# Fitting a helical minibinder to a SKP1-like protein

The target, a SKP1-like protein from Cucurbitaceae: MRIVNLRSSENEIFKVSEEVAKQSVVVRIFLEEDDSNNDEITIPLPNISGRLLGMVIEWIVMHVEEKLAEEALHAWKTKFLEDLDLDLLFELIMAANYLEVTDLFHATCQCVADKISGKSPEEIRKIFNITNDFTPEEEAEIRRQNAWVFEPSGSGSGSTSGSK

The starting binder, 73 residues long: MSEEEEEEIREEIYEYIVLVRQFVRKLRKIISGGGDVDDEEDEREIMVLLIAIVYILKMIIELVVELRRRRRQ

Computed backbone of the complex, before any changes:
Amino acid sequence: MRIVNLRSSENEIFKVSEEVAKQSVVVRIFLEEDDSNNDEITIPLPNISGRLLGMVIEWIVMHVEEKLAEEALHAWKTKFLEDLDLDLLFELIMAANYLEVTDLFHATCQCVADKISGKSPEEIRKIFNITNDFTPEEEAEIRRQNAWVFEPSGSGSGSTSGSK
Amino acid sequence: MSEEEEEEIREEIYEYIVLVRQFVRKLRKIISGGGDVDDEEDEREIMVLLIAIVYILKMIIELVVELRRRRRQ
């Protein structure tokens, strides 16, 4: 079993087992294409900071090498993501996407969803720094394009039980 | 449900649709304003906006389903 050195954009080295490294599809492909027969390999990751790479590795290690019960693992994952500010959360999403660590990518996207869930449009605009800069003409066109929203419910096809 | 409650849901759906359009407008400004989209900061902002759009659309869908469910009751 090989030792895999993941090298960050700042040239910081993270030593991981091959099993941990393979959880990144990007790294797995690199390992599968390597024919050097070395028992230690270094993979440069020039687009990932050491901070983010460390976080990704911690996530993977907790799943792969720690034998936690399902509930304990869920609690750890929730706590791992809970206190991330939005900027760091988005950087982690990008890192998970770049390395193709699918479960981390989905978990971080769900965290974004949780931060906007139940929020008003105005609250969401504030979170994401979105301005309401539509002209009245643009707003009128949007309303025309979406007139179906305001159609009375009585004309809709409501029952599907009879068709199956 | 009351007619006022149904109207509130419809207005909420519309407001989220407008919100999606505002996100799309910001996305277009980033793409056209930079000329090329190869800046790491621009890529991050684009990914963020796309993720948000997806979840706002999900909220719209949930409201539409709720409106149709209440109508059937």

The binder's first helix follows the target from Lys119 to Glu151, crossing a loop that carries Ile130 and Phe134. Its second helix meets a largely hydrophobic target surface that includes Phe90, Ile93, Met94 and Phe128. All structures and binding effects here are computed predictions, not laboratory measurements.

Each design makes substitutions in the running best, which at first is the starting binder.

## The hydrophobic surface around target Ile124 and Phe128

Histidine in place of Phe23, with alanine in place of Arg71, improves predicted binding. Agree or disagree?

Prediction: Disagree; it is about equal to the running best. On the first helix, Phe23 touches target Ile124, Phe128 and Ile130, while the smaller histidine keeps only Ile130. At the end of the second helix, Ala71 scarcely reaches target Ser153. Both losses appear tolerable.

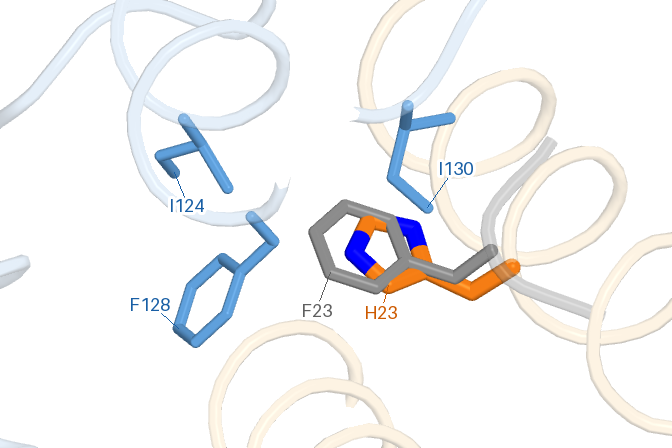
Histidine (orange) in place of Phe23 (gray), beside target Ile124, Phe128 and Ile130 (blue). These views use one predicted model apiece and draw its polar contacts as dashes; a bond that most other predictions lack is treated as absent in the text.

With glycine in place of Glu6 and asparagine in place of Leu19, is the modelled effect on affinity positive, negative or null?

Prediction: Negative. Both sit on the first helix, where position 6 makes no lasting target contact. Leu19 nestles against target Pro121, Ile124 and Arg125. Asparagine hydrogen-bonds to Arg125 and the Pro121 backbone but gives up Ile124. The new bonds may not repay the lost packing, and glycine could also loosen the helix.

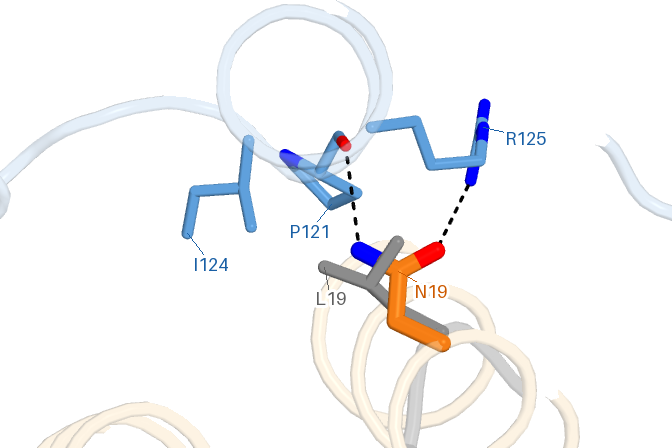
Asparagine in place of Leu19, beside target Pro121, Ile124 and Arg125.

How do tryptophan in place of Val48 and asparagine in place of Arg72 alter the computed interaction?

Prediction: It is diminished. On the second helix, Trp48 meets target Phe90 and Phe128 just as valine does, and position 72 has no stable partner either way. The bulky ring may fit awkwardly, but the contacts give no clear explanation.

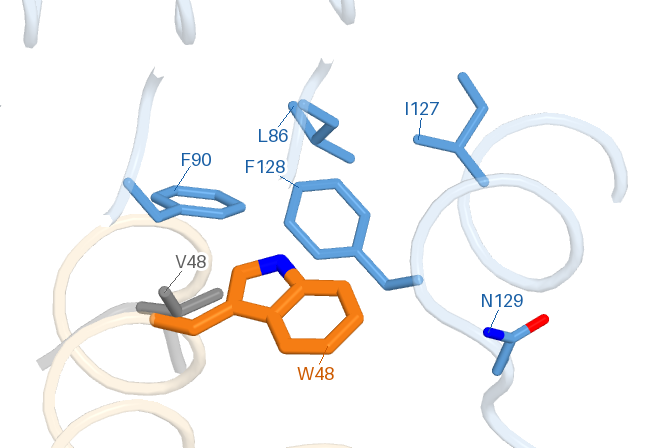
Tryptophan in place of Val48, with target Phe90, Phe128 and their neighbours.

## The target's tail, Phe134 and Met94

With valine in place of Phe23 and asparagine in place of Arg71, should we expect a stronger binder or a weaker one?

Prediction: Neither; it binds about as well. Like histidine, Val23 retains only target Ile130, while Asn71 hydrogen-bonds to target Ser153. An aromatic ring seems optional at position 23.

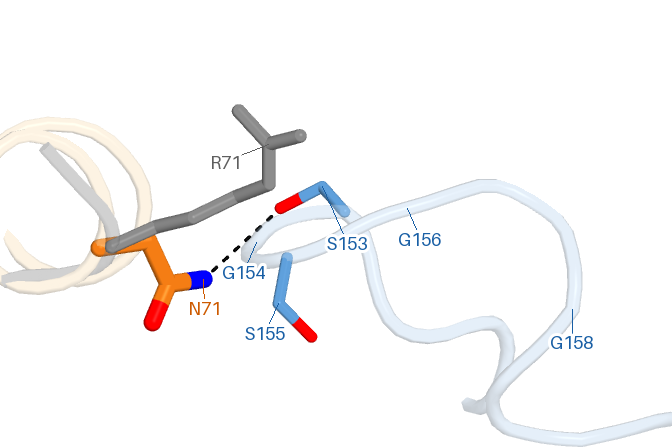
Asparagine in place of Arg71, near target Ser153, Gly154 and Ser155.

Could leucine in place of Val18, with aspartate in place of Glu40, boost predicted affinity?

Prediction: No, binding likely stays level. The longer Leu18 reaches from the first helix to target Glu139 and Ile142 as well as Phe134. On the second, Asp40 loses a faint touch on target Asn47. Extra contacts need not mean a better design.

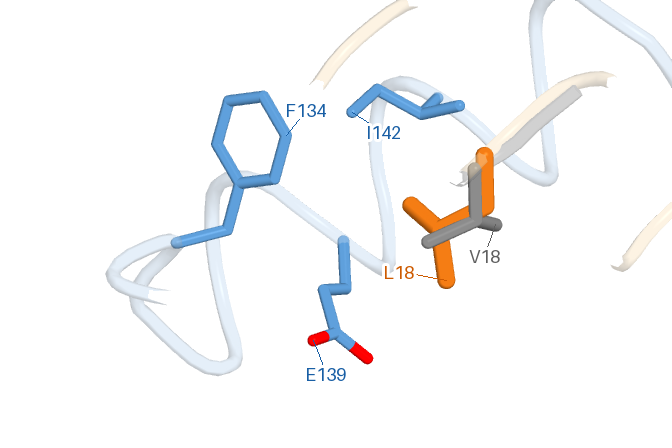
Leucine in place of Val18, beside target Phe134, Glu139 and Ile142.

Aspartate in place of Ile17, with lysine in place of Arg44, gives a better predicted binder. Agree or disagree?

Prediction: Disagree; it is far worse. In the running best, Ile17 on the first helix rests against target Asn146 and Trp148, and Arg44 on the second lies along target Phe90, Glu91 and Met94. The new design cannot be placed reliably, so its contacts are unknown. Burying a charged aspartate is one plausible cost.

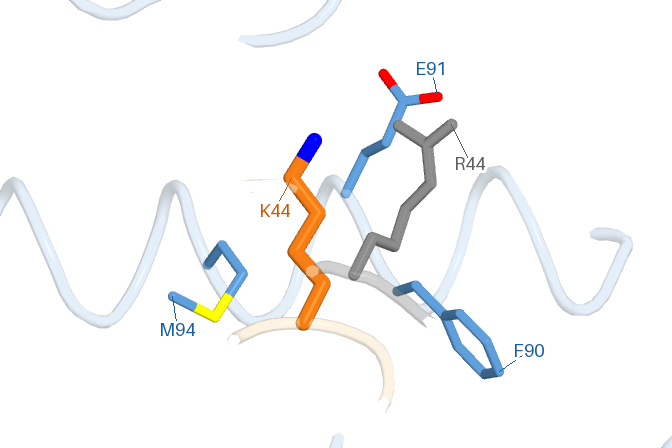
Lysine in place of Arg44, with target Phe90, Glu91 and Met94.

Is the computed effect of methionine in place of Glu43 and leucine in place of Arg71 positive, negative or null?

Prediction: Essentially null. On the second helix, Glu43 only grazes target Met94, and methionine finds no lasting partner. Leu71 just brushes target Ser153. Neither hydrophobic side chain seems to find a surface to cover.

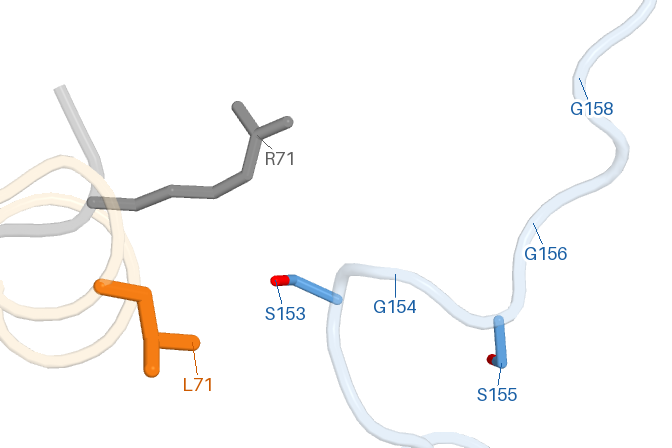
Leucine in place of Arg71, near target Ser153, Gly154 and Ser155.

## Along the binder's first helix

What do phenylalanine in place of Tyr14 and methionine in place of Arg21 do to the modelled interaction?

Prediction: They enhance it, and this design becomes the running best. Phe14 keeps tyrosine's contacts with target Ile142, Arg143 and Phe150. Met21 stays against target Phe134 and Ile142 but lacks arginine's hydrogen bond to Gln145. Nearby, binder Glu11 gains a salt bridge to target Arg143. Less polar side chains may suit this greasy stretch, though neither substitution can take sole credit.

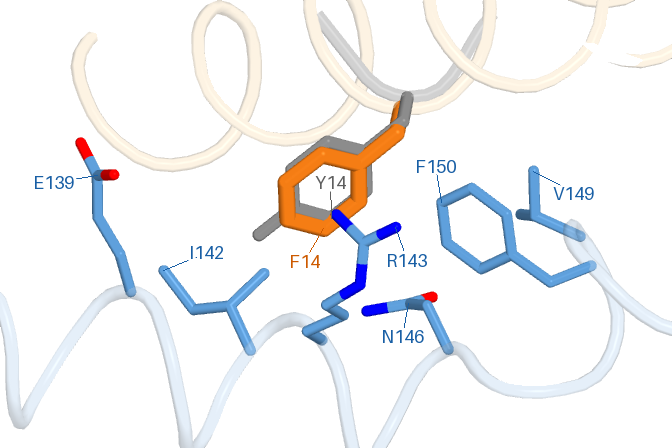
Phenylalanine in place of Tyr14, among target Ile142, Arg143 and Phe150.

Which describes glutamate in place of Phe23 with glycine in place of Lys26: a stronger predicted binder, or a weaker one?

Prediction: A much weaker one. Glu23 keeps only target Ile130, and Gly26 loses lysine's contact with Ile130 and its hydrogen bond to the target's Asn129 backbone. Histidine and valine shed the same contacts at 23 harmlessly, so the likelier causes are charge beside a hydrophobic patch, the glycine, or both.

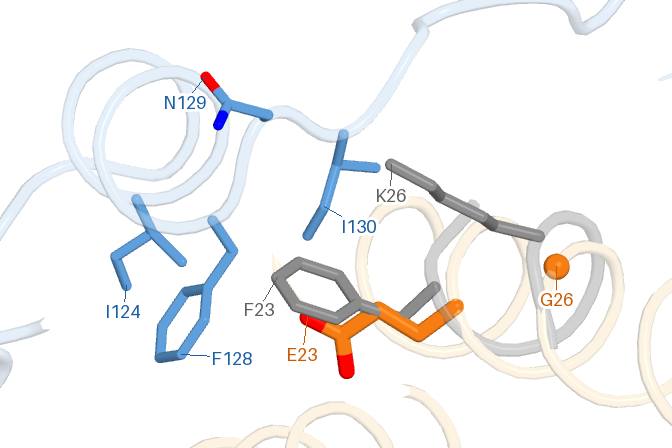
Glutamate in place of Phe23 and glycine in place of Lys26, with target Ile124, Phe128, Asn129 and Ile130.

Might glutamine in place of Arg10, with methionine in place of Ile56, raise computed affinity?

Prediction: No, it likely falls sharply. Arg10 hydrogen-bonds to the target backbone at Val149 and Glu151. The shorter, neutral glutamine preserves the packing against Val149 and Phe150 but loses the Glu151 bond. On the second helix, Met56 loses a marginal contact with target Ile124. Arginine's reach and charge may matter, although its effect is not isolated.

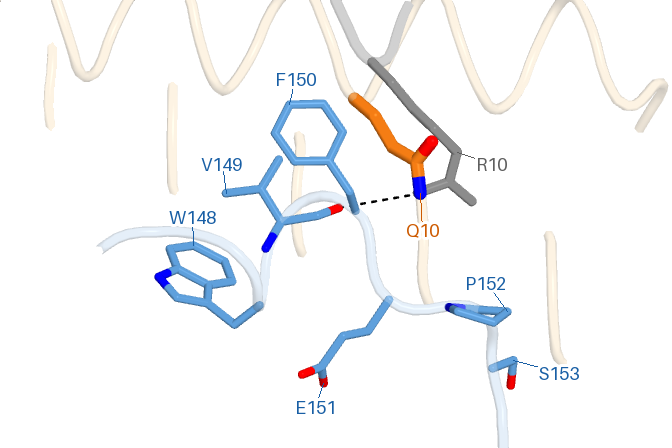
Glutamine in place of Arg10, beside target Val149, Phe150 and Glu151.

Tyrosine in place of Phe23, with lysine in place of Arg71, is predicted to beat the running best. Agree or disagree?

Prediction: Disagree; it binds far worse. Tyr23 keeps target Phe128 and Ile130 but loses Ile124, Lys71 only skims target Ser153 and Gly154, and binder Lys26 loses its backbone hydrogen bond. These modest changes explain little. Perhaps tyrosine's hydroxyl is poorly accommodated on the nonpolar surface.

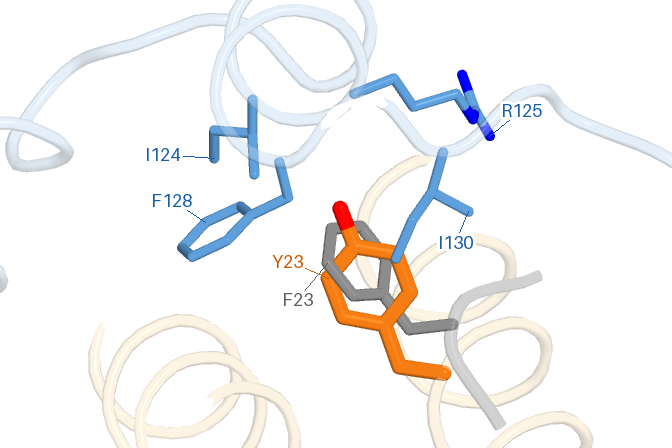
Tyrosine in place of Phe23, beside target Ile124, Arg125, Phe128 and Ile130.

Do arginine in place of Met21 and isoleucine in place of Val48 have a positive, negative or null effect on predicted affinity?

Prediction: Roughly null. Arg21 recovers its hydrogen bond to target Gln145, and Ile48 keeps valine's partners, target Phe90 and Phe128. This hints that Phe14 matters more than Met21 in the earlier gain, unless isoleucine is offsetting a loss.

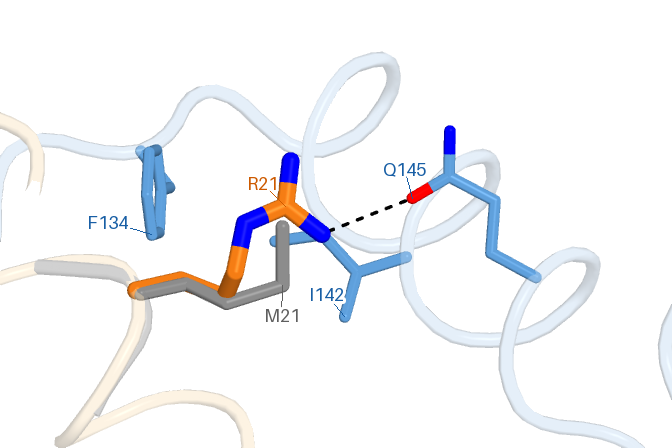
Arginine in place of Met21, beside target Phe134, Ile142 and Gln145.

## From target Pro121 to the Asp133 loop

How does the modelled interaction change with asparagine in place of Gln22 and lysine in place of Arg44?

Prediction: It is enhanced, and both substitutions join the running best. On the first helix, Asn22 keeps the hydrogen bonds to target Arg125 and Asn132 and adds packing against Asn132. Lys44 forms salt bridges, which arginine lacks, with target Asp87 and Glu91. Either could help. Lysine's presence here also points to Asp17 as the likelier problem in the earlier pairing.

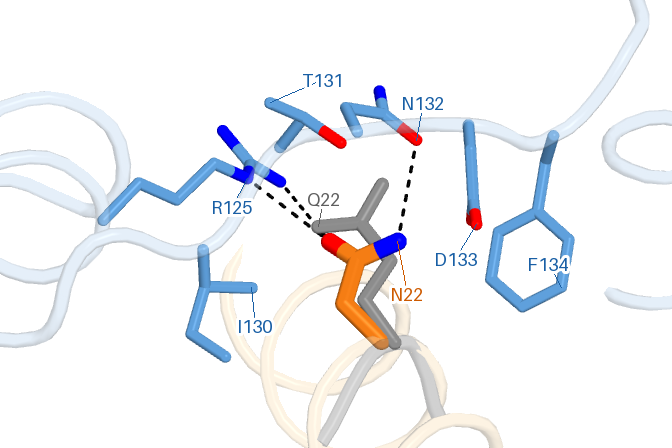
Asparagine in place of Gln22, among target Arg125, Asn132 and Phe134.

Is the design with methionine in place of Phe23 and leucine in place of Glu40 expected to bind more strongly or more weakly?

Prediction: Neither; it is about equivalent. Met23 holds target Phe128 and Ile130 while losing Ile124, and Leu40 makes no persistent contact. A flexible nonpolar chain appears to stand in adequately for the ring.

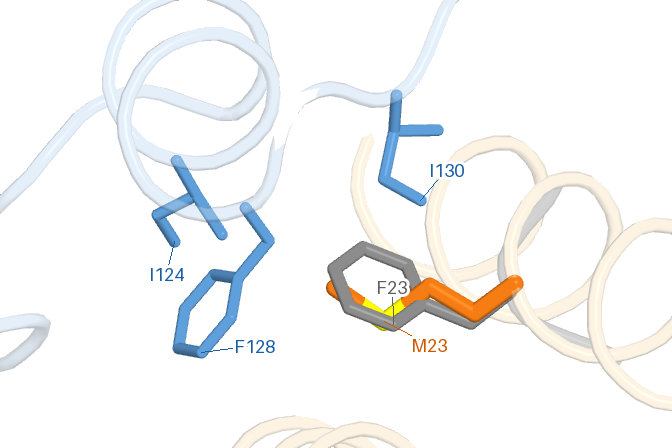
Methionine in place of Phe23, beside target Ile124, Phe128 and Ile130.

Could leucine in place of Glu12, with glutamate in place of Ile61, strengthen predicted binding?

Prediction: Yes, it likely does, making this the running best. Glu12, on the first helix, has no regular partner, whereas leucine settles against target Pro121, as binder Glu15 now does too. Position 61, on the second helix, stays out of the interface. Covering proline's nonpolar ring is a plausible benefit, though Glu61 may contribute indirectly.

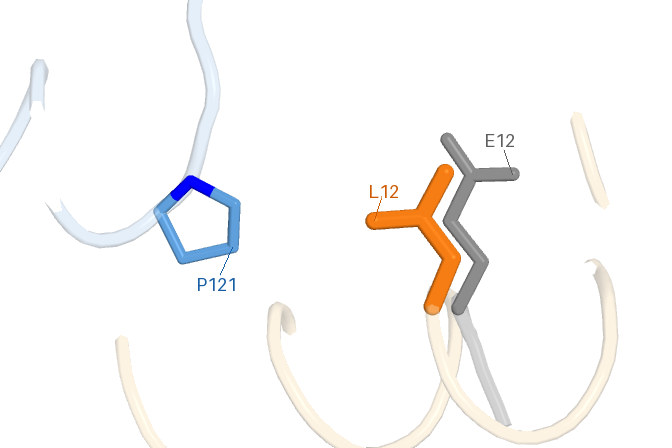
Leucine in place of Glu12, beside target Pro121.

Tyrosine in place of Met21, with glutamine in place of Arg25, improves computed binding. Agree or disagree?

Prediction: Disagree; it binds worse. Tyr21 keeps methionine's packing and adds hydrogen bonds to target Gln145 and Asn146. One helical turn along, Gln25 still touches target Phe134 but loses the salt bridges to Asp133 and Glu138 and the bond to the Asp133 backbone. The lost charge pairing may outweigh anything tyrosine adds.

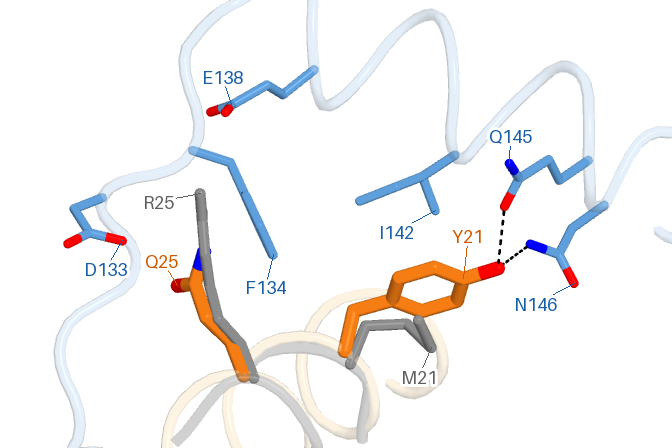
Tyrosine in place of Met21 and glutamine in place of Arg25, with target Asp133, Phe134, Glu138, Gln145 and Asn146.

## What this target wants from a binder

The best design overall carries Leu12, Phe14, Met21, Asn22, Lys44 and Glu61, and is predicted to bind far better than the start.

Its sequence: MSEEEEEEIRELIFEYIVLVMNFVRKLRKIISGGGDVDDEEDEKEIMVLLIAIVYILKMIEELVVELRRRRRQ

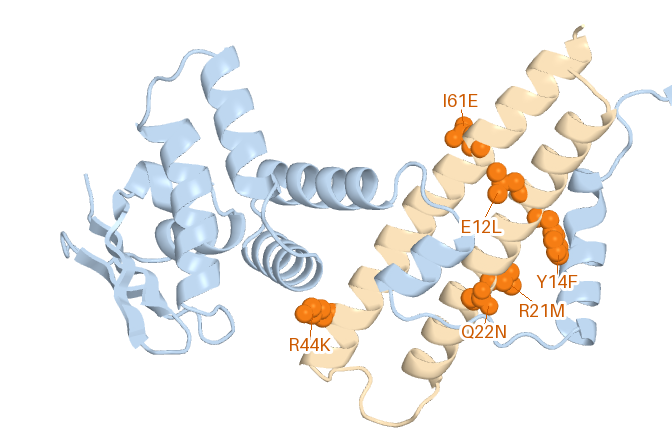
The final complex, with the target pale blue, the binder pale orange and side chains that differ from the start as orange spheres.

The predictions favor a hydrophobic face on the binder's first helix: Leu12 and Leu19 around target Pro121, Phe14 against target Ile142 and Phe150, and Ile17 beside target Asn146. Position 21 accepts methionine or arginine, and position 23 accepts phenylalanine, methionine, valine or histidine. On the second helix, valine or isoleucine suits position 48, while Met47, Ile51 and Tyr55 supply further packing, untested by substitution.

Around that face, the favored designs have Arg10 reaching the target backbone, Asn22 bonding to target Arg125 and Asn132, and the positive Arg25 and Lys44 pairing with acidic patches. Positions 40 and 43 seem to matter little, and 71 accepts several side chains.

Because the substitutions come in pairs, the warnings are inferences. The predictions argue against acidic residues at 17 or 23, tyrosine at 23, asparagine at 19, tryptophan at 48, glycine within the first helix, and trading Arg10 or Arg25 for glutamine.